# Antibody Fv design against NfuA

The target was the Fe/S-biogenesis protein NfuA from the Terrabacteria group.

Target sequence: MNNDIELRIKAIIDKVRPFLISDGGNLEFVKYEDNIVYVKLTGACQDCPMLDVTLKDGIEELIINEIPEVKEVKNID

Starting Fv (heavy chain H: and light chain L:, each numbered sequentially): VH: QVQLQQSGAELVRPGTSVKMSCKAAGYKFTSKYMGWIKQRPGHGLEWIGDIDLSDGSTNYNEKFKVKATLTADTSSVTAYMQLSSLTSEDSAIYYCTRRSIFKIFYWGQGTLVTVSA VL: DIVMTQSPSSLAMSVGQKVTLSCKSSQSIDDDDLGEYQLAWYQQKPGQSPKMLVYFGDLTASGVPDRFIGSGSGTDFTLTISSVQAEDLADYFCQQSFKGPYTFGAGTKLELK

Predicted starting complex, target first:
């Protein structure tokens, strides 16, 4: 069920959030819709060009590896 | 599915070198670390080091910094490990891994290296 | 280096019994006491590569049966198998990835009694 998938997504996000907080960033779950995970990923003001790399190279890969139904993870404002 | 395919078993003499490969195949996520892990019976698992496939940068376990040299070919998504000055203590199964800062995602099937006089 | 100490070194069990495997780190492996641990548990059967069972201390990896339960904090971690099955007979290793060099425990061999 999508509810079970959403709970697993949130559990993963909760585990990775502290890594971003320690680097001055934050990660919030927004929604899961059409097999896409929407998050709000913010960093300290210095590193905005790296947000997409962090999302694609770390967080997205982890989520897709654990929940193959997920197609991608997108950052939204 | 991402899969890691390692090169075949090696039977080599002491004092020589061996180079093994690990090729990643699968969908889109190829920019992260490829790691290497040594396993000998009775000695458990030892992390050797990682190479970032995007820029070739390496991070070694100091224990292996002289013994192992990690390289990569980003166009073919292939990592290599060379072991130098082989001794009987280098006889082991060597696994490649693909990982991020969070966890190891995939393991290769292992390359058996046997160093025999 | 962070030393990972596993106990027992081997254990013989009957199918259906509860098993608890211990892994202790020589120092804390959490990030500023946020309760997030970079600790993993692996299962390895003869002739096979290790298979991840648990990561982040207590998240069960995709496709791993519910009977495998990771727990622990600070320096003390456990892997519990709530009801051992015949296919669970293997070597079990813990690993920290908090601080390089990333280190493994020496393992626990689980055997059928």
């Amino acid at each position: 069920m999508n509810n079970d998938i959403e709970l697993r997504i949130k559990a993963i996000i909760d585990k990775v959030r502290p890594f971003l907080i320690s680097d001055g960033g934050n990660l919030e779950f927004v929604k899961y819709e059409d097999n896409i995970v929407y998050v709000k990923l913010t960093g300290a003001c210095q590193d905005c060009p790296m947000l997409d790399v962090t999302l694609k190279d770390g967080i997205e890969e982890l989520i897709i590896n654990e929940i193959p139904e997920v197609k991608e993870v997108k950052n939204i404002d | 599915q991402v899969q890691l395919q390692q090169s075949g078993a090696e039977l080599v003499r002491p004092g020589t070198s061996v180079k093994m490969s690990c090729k990643a195949a699968g969908y889109k996520f190829t920019s992260k670390y490829m790691g290497w892990i040594k396993q000998r019976p009775g000695h458990g698992l030892e992390w050797i080091g990682d190479i970032d496939l995007s820029d070739g940068s390496t991070n070694y376990n100091e224990k292996f910094k002289v013994k192992a040299t990690l390289t990569a070919d980003t166009s073919s998504v292939t990592a290599y490990m060379q072991l130098s000055s082989l001794t009987s203590e280098d006889s082991a199964i060597y696994y490649c891994t693909r990982r991020s800062i969070f966890k190891i995602f995939y393991w290769g099937q292992g390359t058996l290296v046997t160093v025999s006089a | 280096d962070i030393v990972m100490t596993q106990s027992p070194s081997s254990l013989a069990m009957s199918v259906g019994q509860k098993v608890t495997l211990s892994c202790k780190s020589s120092q804390s492996i959490d990030d500023d006491d946020l309760g997030e641990y970079q600790l993993a548990w692996y299962q390895q059967k003869p002739g096979q590569s290790p298979k991840m069972l648990v990561y982040f201390g207590d998240l069960t990896a995709s496709g791993v049966p519910d009977r495998f339960i990771g727990s622990g904090s600070g320096t003390d971690f456990t892997l519990t198998i709530s009801s051992v099955q015949a296919e669970d007979l293997a070597d079990y290793f813990c690993q920290q990835s908090f601080k390089g060099p990333y280190t493994f425990g020496a393992g626990t061999k689980l055997e059928l009694k």

Nothing here was measured; structures and outcomes alike are computed predictions.

## 1. H:Phe102Leu and L:Thr60Tyr

H:Phe102Leu with L:Thr60Tyr made a far poorer predicted binder than the starting design, which remained the incumbent. The candidate could not be placed reliably. In CDR-H3, H:Phe102 had nestled against target Val16, Phe19, Gly58 and Ile59, whereas L:Thr60 was peripheral. Leucine may have underfilled that hydrophobic patch, but neither mutation was tested alone.

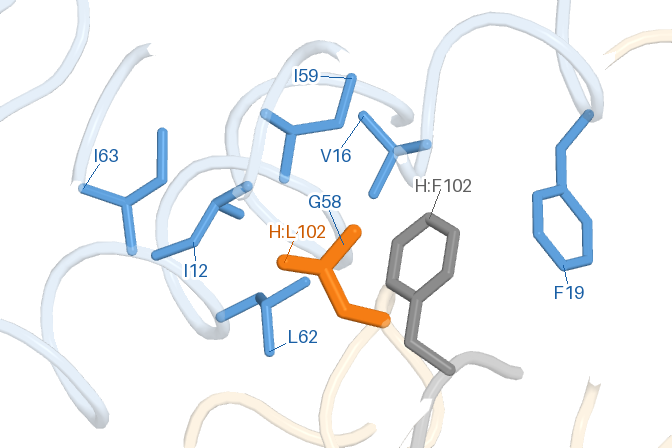
H:Phe102Leu overlaid on the earlier pose, with the old side chain gray, the new one orange, and target residues including Val16, Phe19 and Ile59 blue. In every panel, a dashed line is a polar contact in that particular model; only those that persist from model to model count as bonds in the text.

## 2. L:Ala61Tyr

The calculation strongly disfavored L:Ala61Tyr. This CDR-L2 alanine had only grazed target Glu66, and tyrosine left no trustworthy binding geometry. Perhaps there was no room for a ring.

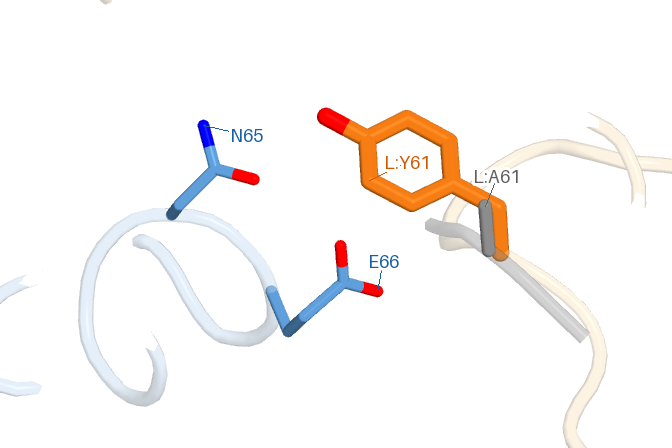
L:Ala61Tyr overlaid on the earlier pose, near target Asn65 and Glu66.

## 3. H:Phe105Tyr and H:Tyr106Leu

H:Phe105Tyr plus H:Tyr106Leu came out about level in the prediction and was not kept. The pose shifted, and position 105, previously unengaged, met target Glu61, Leu62 and Asn65, while position 106 lost its hydrogen bond to Asn65. Gains and losses may have cancelled.

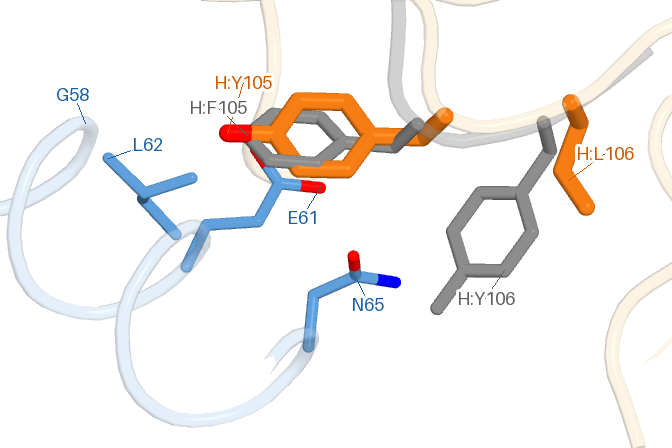
H:Phe105Tyr and H:Tyr106Leu with target Glu61, Leu62 and Asn65.

## 4. H:Ser100Asn

H:Ser100Asn was predicted to be advantageous, and this candidate became the incumbent. The CDR-H3 serine had made no consistent contact, whereas the longer asparagine just reached target Glu61 and Leu62. An amide offers extra hydrogen-bonding options, though such light contact did not clearly explain the gain.

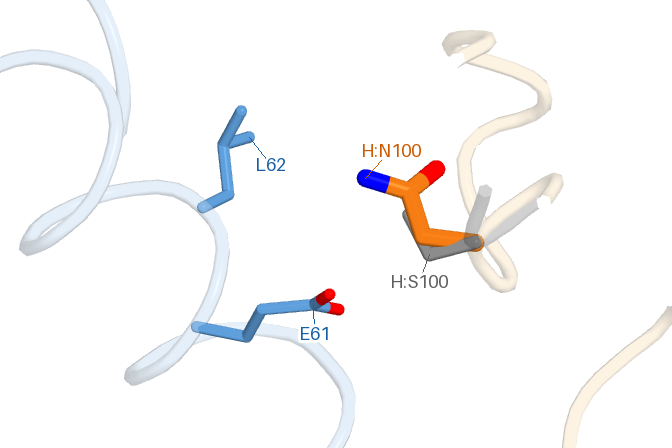
H:Ser100Asn with target Glu61 and Leu62.

## 5. H:Lys32Gly and L:Glu36Thr

Together, H:Lys32Gly and L:Glu36Thr came out ahead in the prediction and were carried forward. Neither residue at heavy position 32 steadily engaged the target in this comparison. In CDR-L1, the glutamate had rested against target Lys15 and Pro18; threonine lay against Lys15 and Phe19 and hydrogen-bonded to the Lys15 backbone.

H:Val2, H:Tyr27 and H:Thr30 gained hydrogen bonds, while H:Tyr106 and L:Phe56 lost theirs. Glycine may have let CDR-H1 settle differently, but the credit cannot be divided.

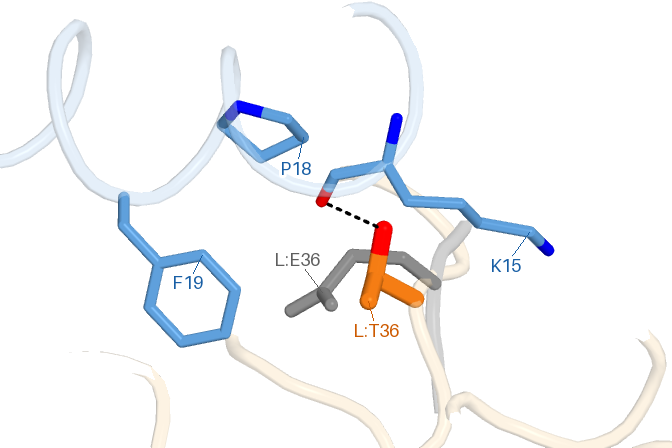
L:Glu36Thr with target Lys15, Pro18 and Phe19.

## 6. L:Phe56Ile

L:Phe56Ile was far inferior by the score. The CDR-L2 ring had spanned target Lys15, Val16, Phe19 and Leu62, while isoleucine retained only Lys15 and Phe19. Hydrophobicity alone was apparently insufficient without the ring's reach.

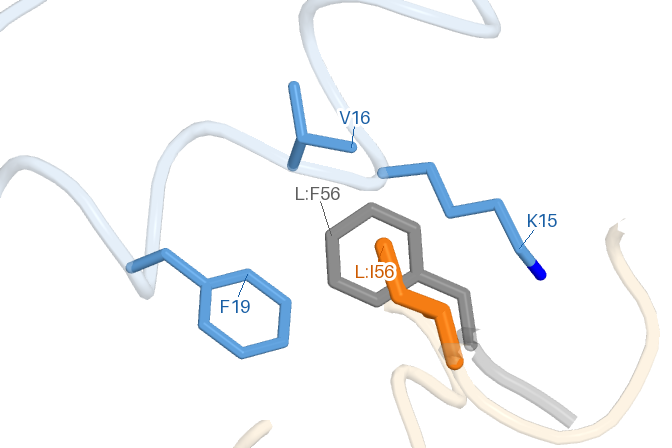
L:Phe56Ile near target Lys15, Val16 and Phe19, with the old binder overlaid on the new pose.

## 7. H:Ile101Trp

H:Ile101Trp gave a poorer predicted binder. Both side chains sat against target Thr54 and Gly58, so the added bulk found no new partner. H:Thr30 and H:Ser31 lost their backbone hydrogen bonds to target Asp57, suggesting that the indole disturbed neighboring CDR-H1.

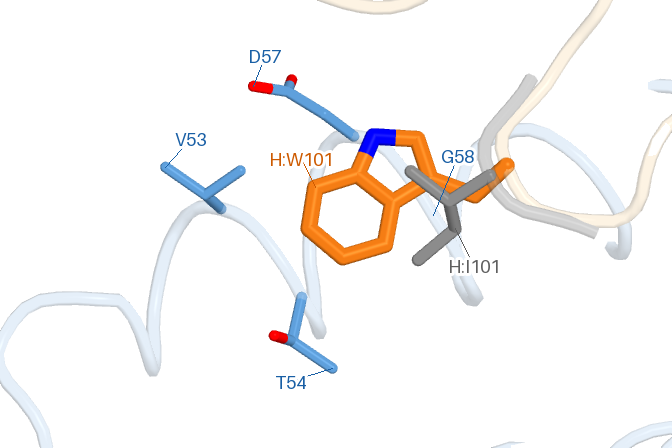
H:Ile101Trp with target Thr54, Asp57 and Gly58.

## 8. H:Phe29Asn

With H:Phe29Asn, the candidate fell behind in the prediction. Either residue only brushed target Asp57 and Glu61, but hydrogen bonds from H:Val2 to target Asn65 and from H:Tyr27 to target Lys56 disappeared. The phenylalanine may have supported the shape of CDR-H1.

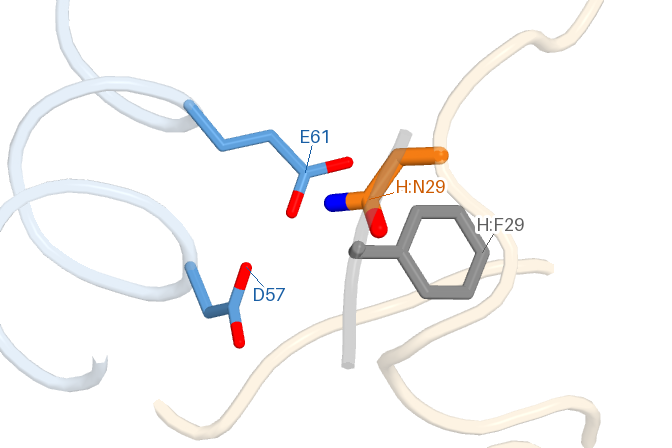
H:Phe29Asn with target Asp57 and Glu61.

## 9. H:Arg98Gln

H:Arg98Gln was predicted to be damaging. Arginine at the base of CDR-H3 had formed a salt bridge with target Glu61; the shorter, neutral glutamine made no lasting contact. H:Val2 and H:Tyr27 also lost contacts, so the charge pair probably helped anchor this region.

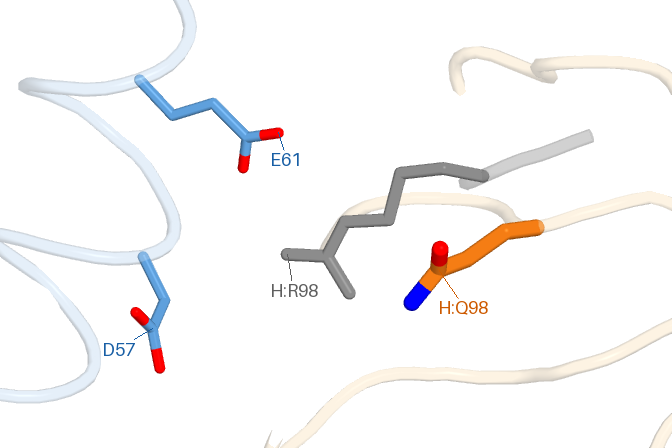
H:Arg98Gln with target Asp57 and Glu61.

## 10. H:Ser31Val and L:Tyr55Lys

The pairing of H:Ser31Val and L:Tyr55Lys was disfavored by the calculation. Valine kept the backbone hydrogen bond to target Asp57 but, lacking a hydroxyl, lost the side-chain one. In the light framework, lysine replaced tyrosine's packing against target Glu66 with a salt bridge. The new charge pair apparently did not repay what was lost.

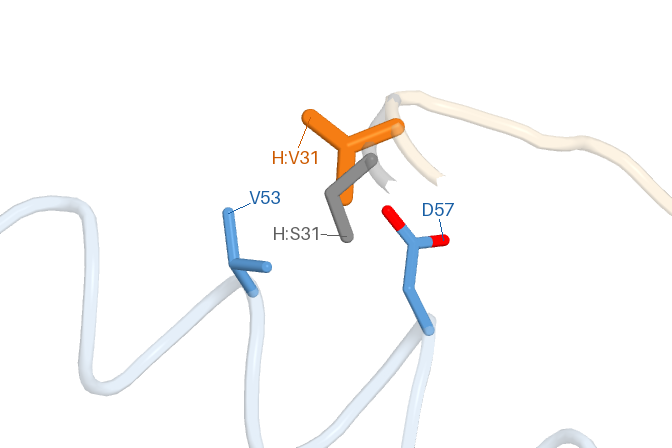
H:Ser31Val with target Val53 and Asp57.

## 11. H:Asn100Gln and H:Ile101Thr

H:Asn100Gln with H:Ile101Thr came out far behind in the prediction, yielding no dependable pose. The asparagine had skimmed target Asp57, Gly58, Glu61 and Leu62, and the isoleucine had covered Thr54 and Gly58. A longer amide, a smaller nonpolar surface, or both may have spoiled the fit to this helix.

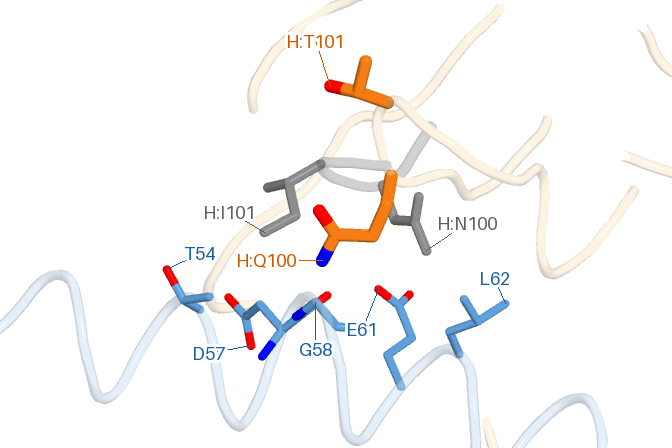
H:Asn100Gln and H:Ile101Thr overlaid on the earlier pose, near target Thr54, Gly58 and Glu61.

## 12. H:Tyr106Ser and L:Tyr55Glu

Combining H:Tyr106Ser and L:Tyr55Glu produced a much poorer predicted binder. Serine gave up the ring's contacts with target Glu61 and Asn65. Glutamate put a negative charge beside target Glu66, where tyrosine had packed. Both lost packing and repulsion plausibly contributed.

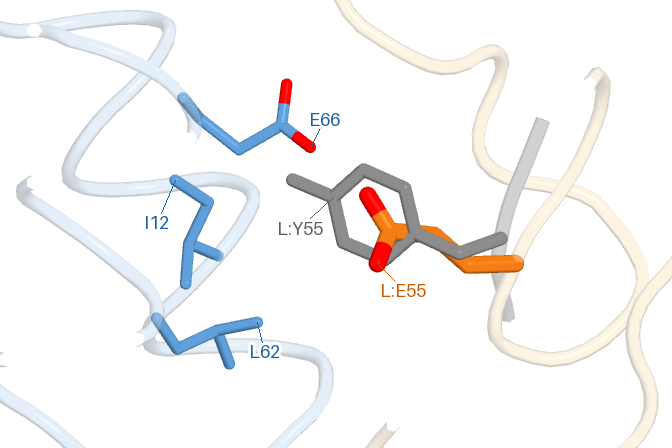
L:Tyr55Glu with target Ile12, Leu62 and Glu66.

## 13. H:Ile104Val and L:Asp31Phe

The candidate carrying H:Ile104Val and L:Asp31Phe was superior by the score and became the incumbent. Valine preserved the contact with target Leu62. In CDR-L1, aspartate had touched only target Phe19, while phenylalanine covered Pro18, Phe19 and Ser22. A ring suits that largely nonpolar surface, although its effect was not isolated.

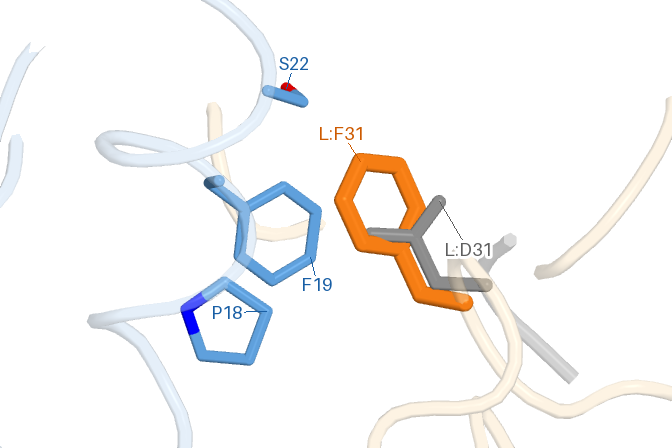
L:Asp31Phe with target Pro18, Phe19 and Ser22.

## 14. H:Tyr27Val

H:Tyr27Val was predicted to be tolerated, scoring about the same, and was not adopted. Packing against target Glu61 dwindled, but H:Gln1 engaged target Asn65 and H:Lys28 formed a salt bridge with target Glu60, possibly compensating.

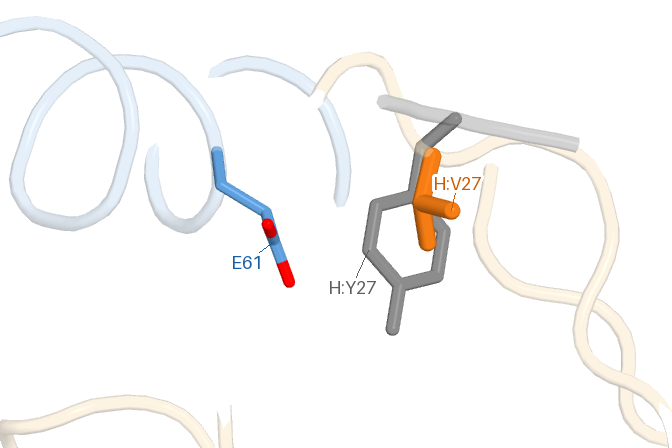
H:Tyr27Val with target Glu61.

## 15. L:Phe31Leu and L:Phe56Arg

L:Phe31Leu plus L:Phe56Arg was heavily disfavored by the calculation, and no reliable complex emerged. L:Phe31 had covered target Pro18, Phe19 and Ser22, and L:Phe56 had met Lys15, Val16 and Leu62. Besides removing both rings, the mutations likely brought positive charge into a hydrophobic site beside target Lys15.

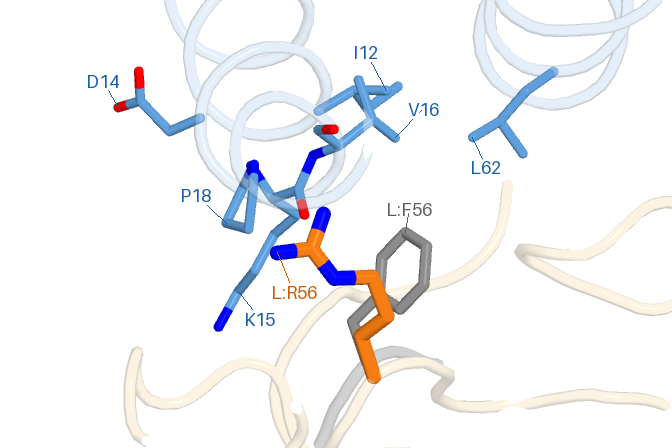
L:Phe56Arg overlaid on the earlier pose, near target Lys15, Val16 and Leu62.

## 16. H:Tyr106Phe and L:Thr36Trp

H:Tyr106Phe with L:Thr36Trp was inferior by the score. Phenylalanine kept contact with target Asn65 and added Glu61, while tryptophan retained threonine's contacts with Lys15 and Phe19. Although H:Asn100 gained hydrogen bonds, L:Phe31, L:Gly35 and L:Gln38 lost contacts, hinting that the indole crowded CDR-L1.

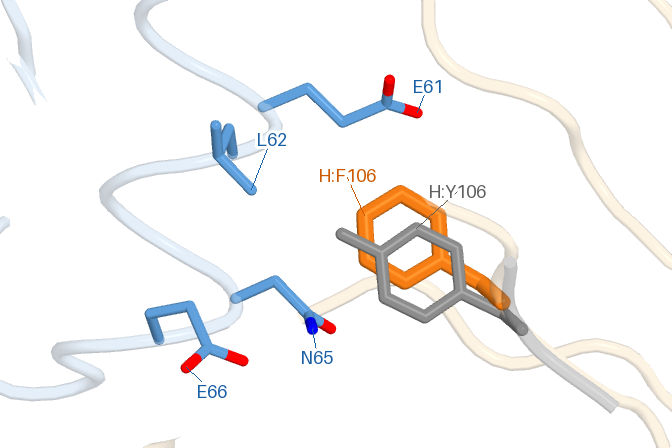
H:Tyr106Phe with target Glu61, Leu62 and Asn65.

## 17. L:Gln38Leu

L:Gln38Leu made a better predicted binder and was kept. Both residues lay against target Phe19, but nonpolar leucine probably matched the ring better. Elsewhere, H:Gln1 and H:Asn100 gained hydrogen bonds to the target backbone at Asn65 and Asp57, respectively, while L:Gly35 and L:Thr36 gave up some contact.

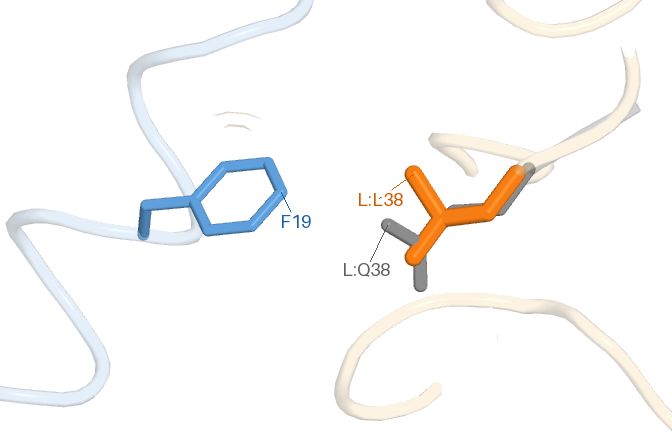
L:Gln38Leu with target Phe19.

## The final design and what the predictions favor

Candidate 17 was the overall best, far ahead of the start in the prediction and with a confidently modelled interface. It carried H:Lys32Gly, H:Ser100Asn, H:Ile104Val, L:Asp31Phe, L:Glu36Thr and L:Gln38Leu.

Final sequences: VH: QVQLQQSGAELVRPGTSVKMSCKAAGYKFTSGYMGWIKQRPGHGLEWIGDIDLSDGSTNYNEKFKVKATLTADTSSVTAYMQLSSLTSEDSAIYYCTRRNIFKVFYWGQGTLVTVSA VL: DIVMTQSPSSLAMSVGQKVTLSCKSSQSIDFDDLGTYLLAWYQQKPGQSPKMLVYFGDLTASGVPDRFIGSGSGTDFTLTISSVQAEDLADYFCQQSFKGPYTFGAGTKLELK

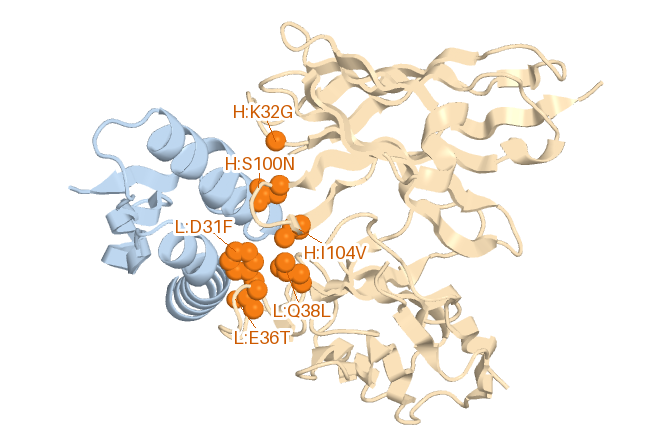
The final complex, with the target pale blue, the binder pale orange, and side chains that differ from the start as orange spheres.

The predictions favor nonpolar cover over target Val16, Pro18, Phe19 and Leu62: aromatic rings at H:102, L:56 and L:31, and aliphatic side chains at L:38 and H:104. Nearby, target Lys15 takes a backbone hydrogen bond from compact L:Thr36 and a salt bridge from L:Asp58.

Along the acidic helix bearing target Asp57 and Glu61, they favor the positive charge of H:Arg98 and hydrogen bonding from H:Thr30, H:Ser31 and H:Asn100. Medium-sized H:Ile101 supplies packing there, as do H:Tyr106 and L:Tyr55 toward target Asn65 and Glu66.

They disfavor large rings at L:61 and H:101, and the loss of L:Phe56, H:Phe29 or H:Arg98. On the weaker evidence of paired mutations, they also argue against shrinking H:Phe102, placing tryptophan at L:36, or putting either charge at L:55.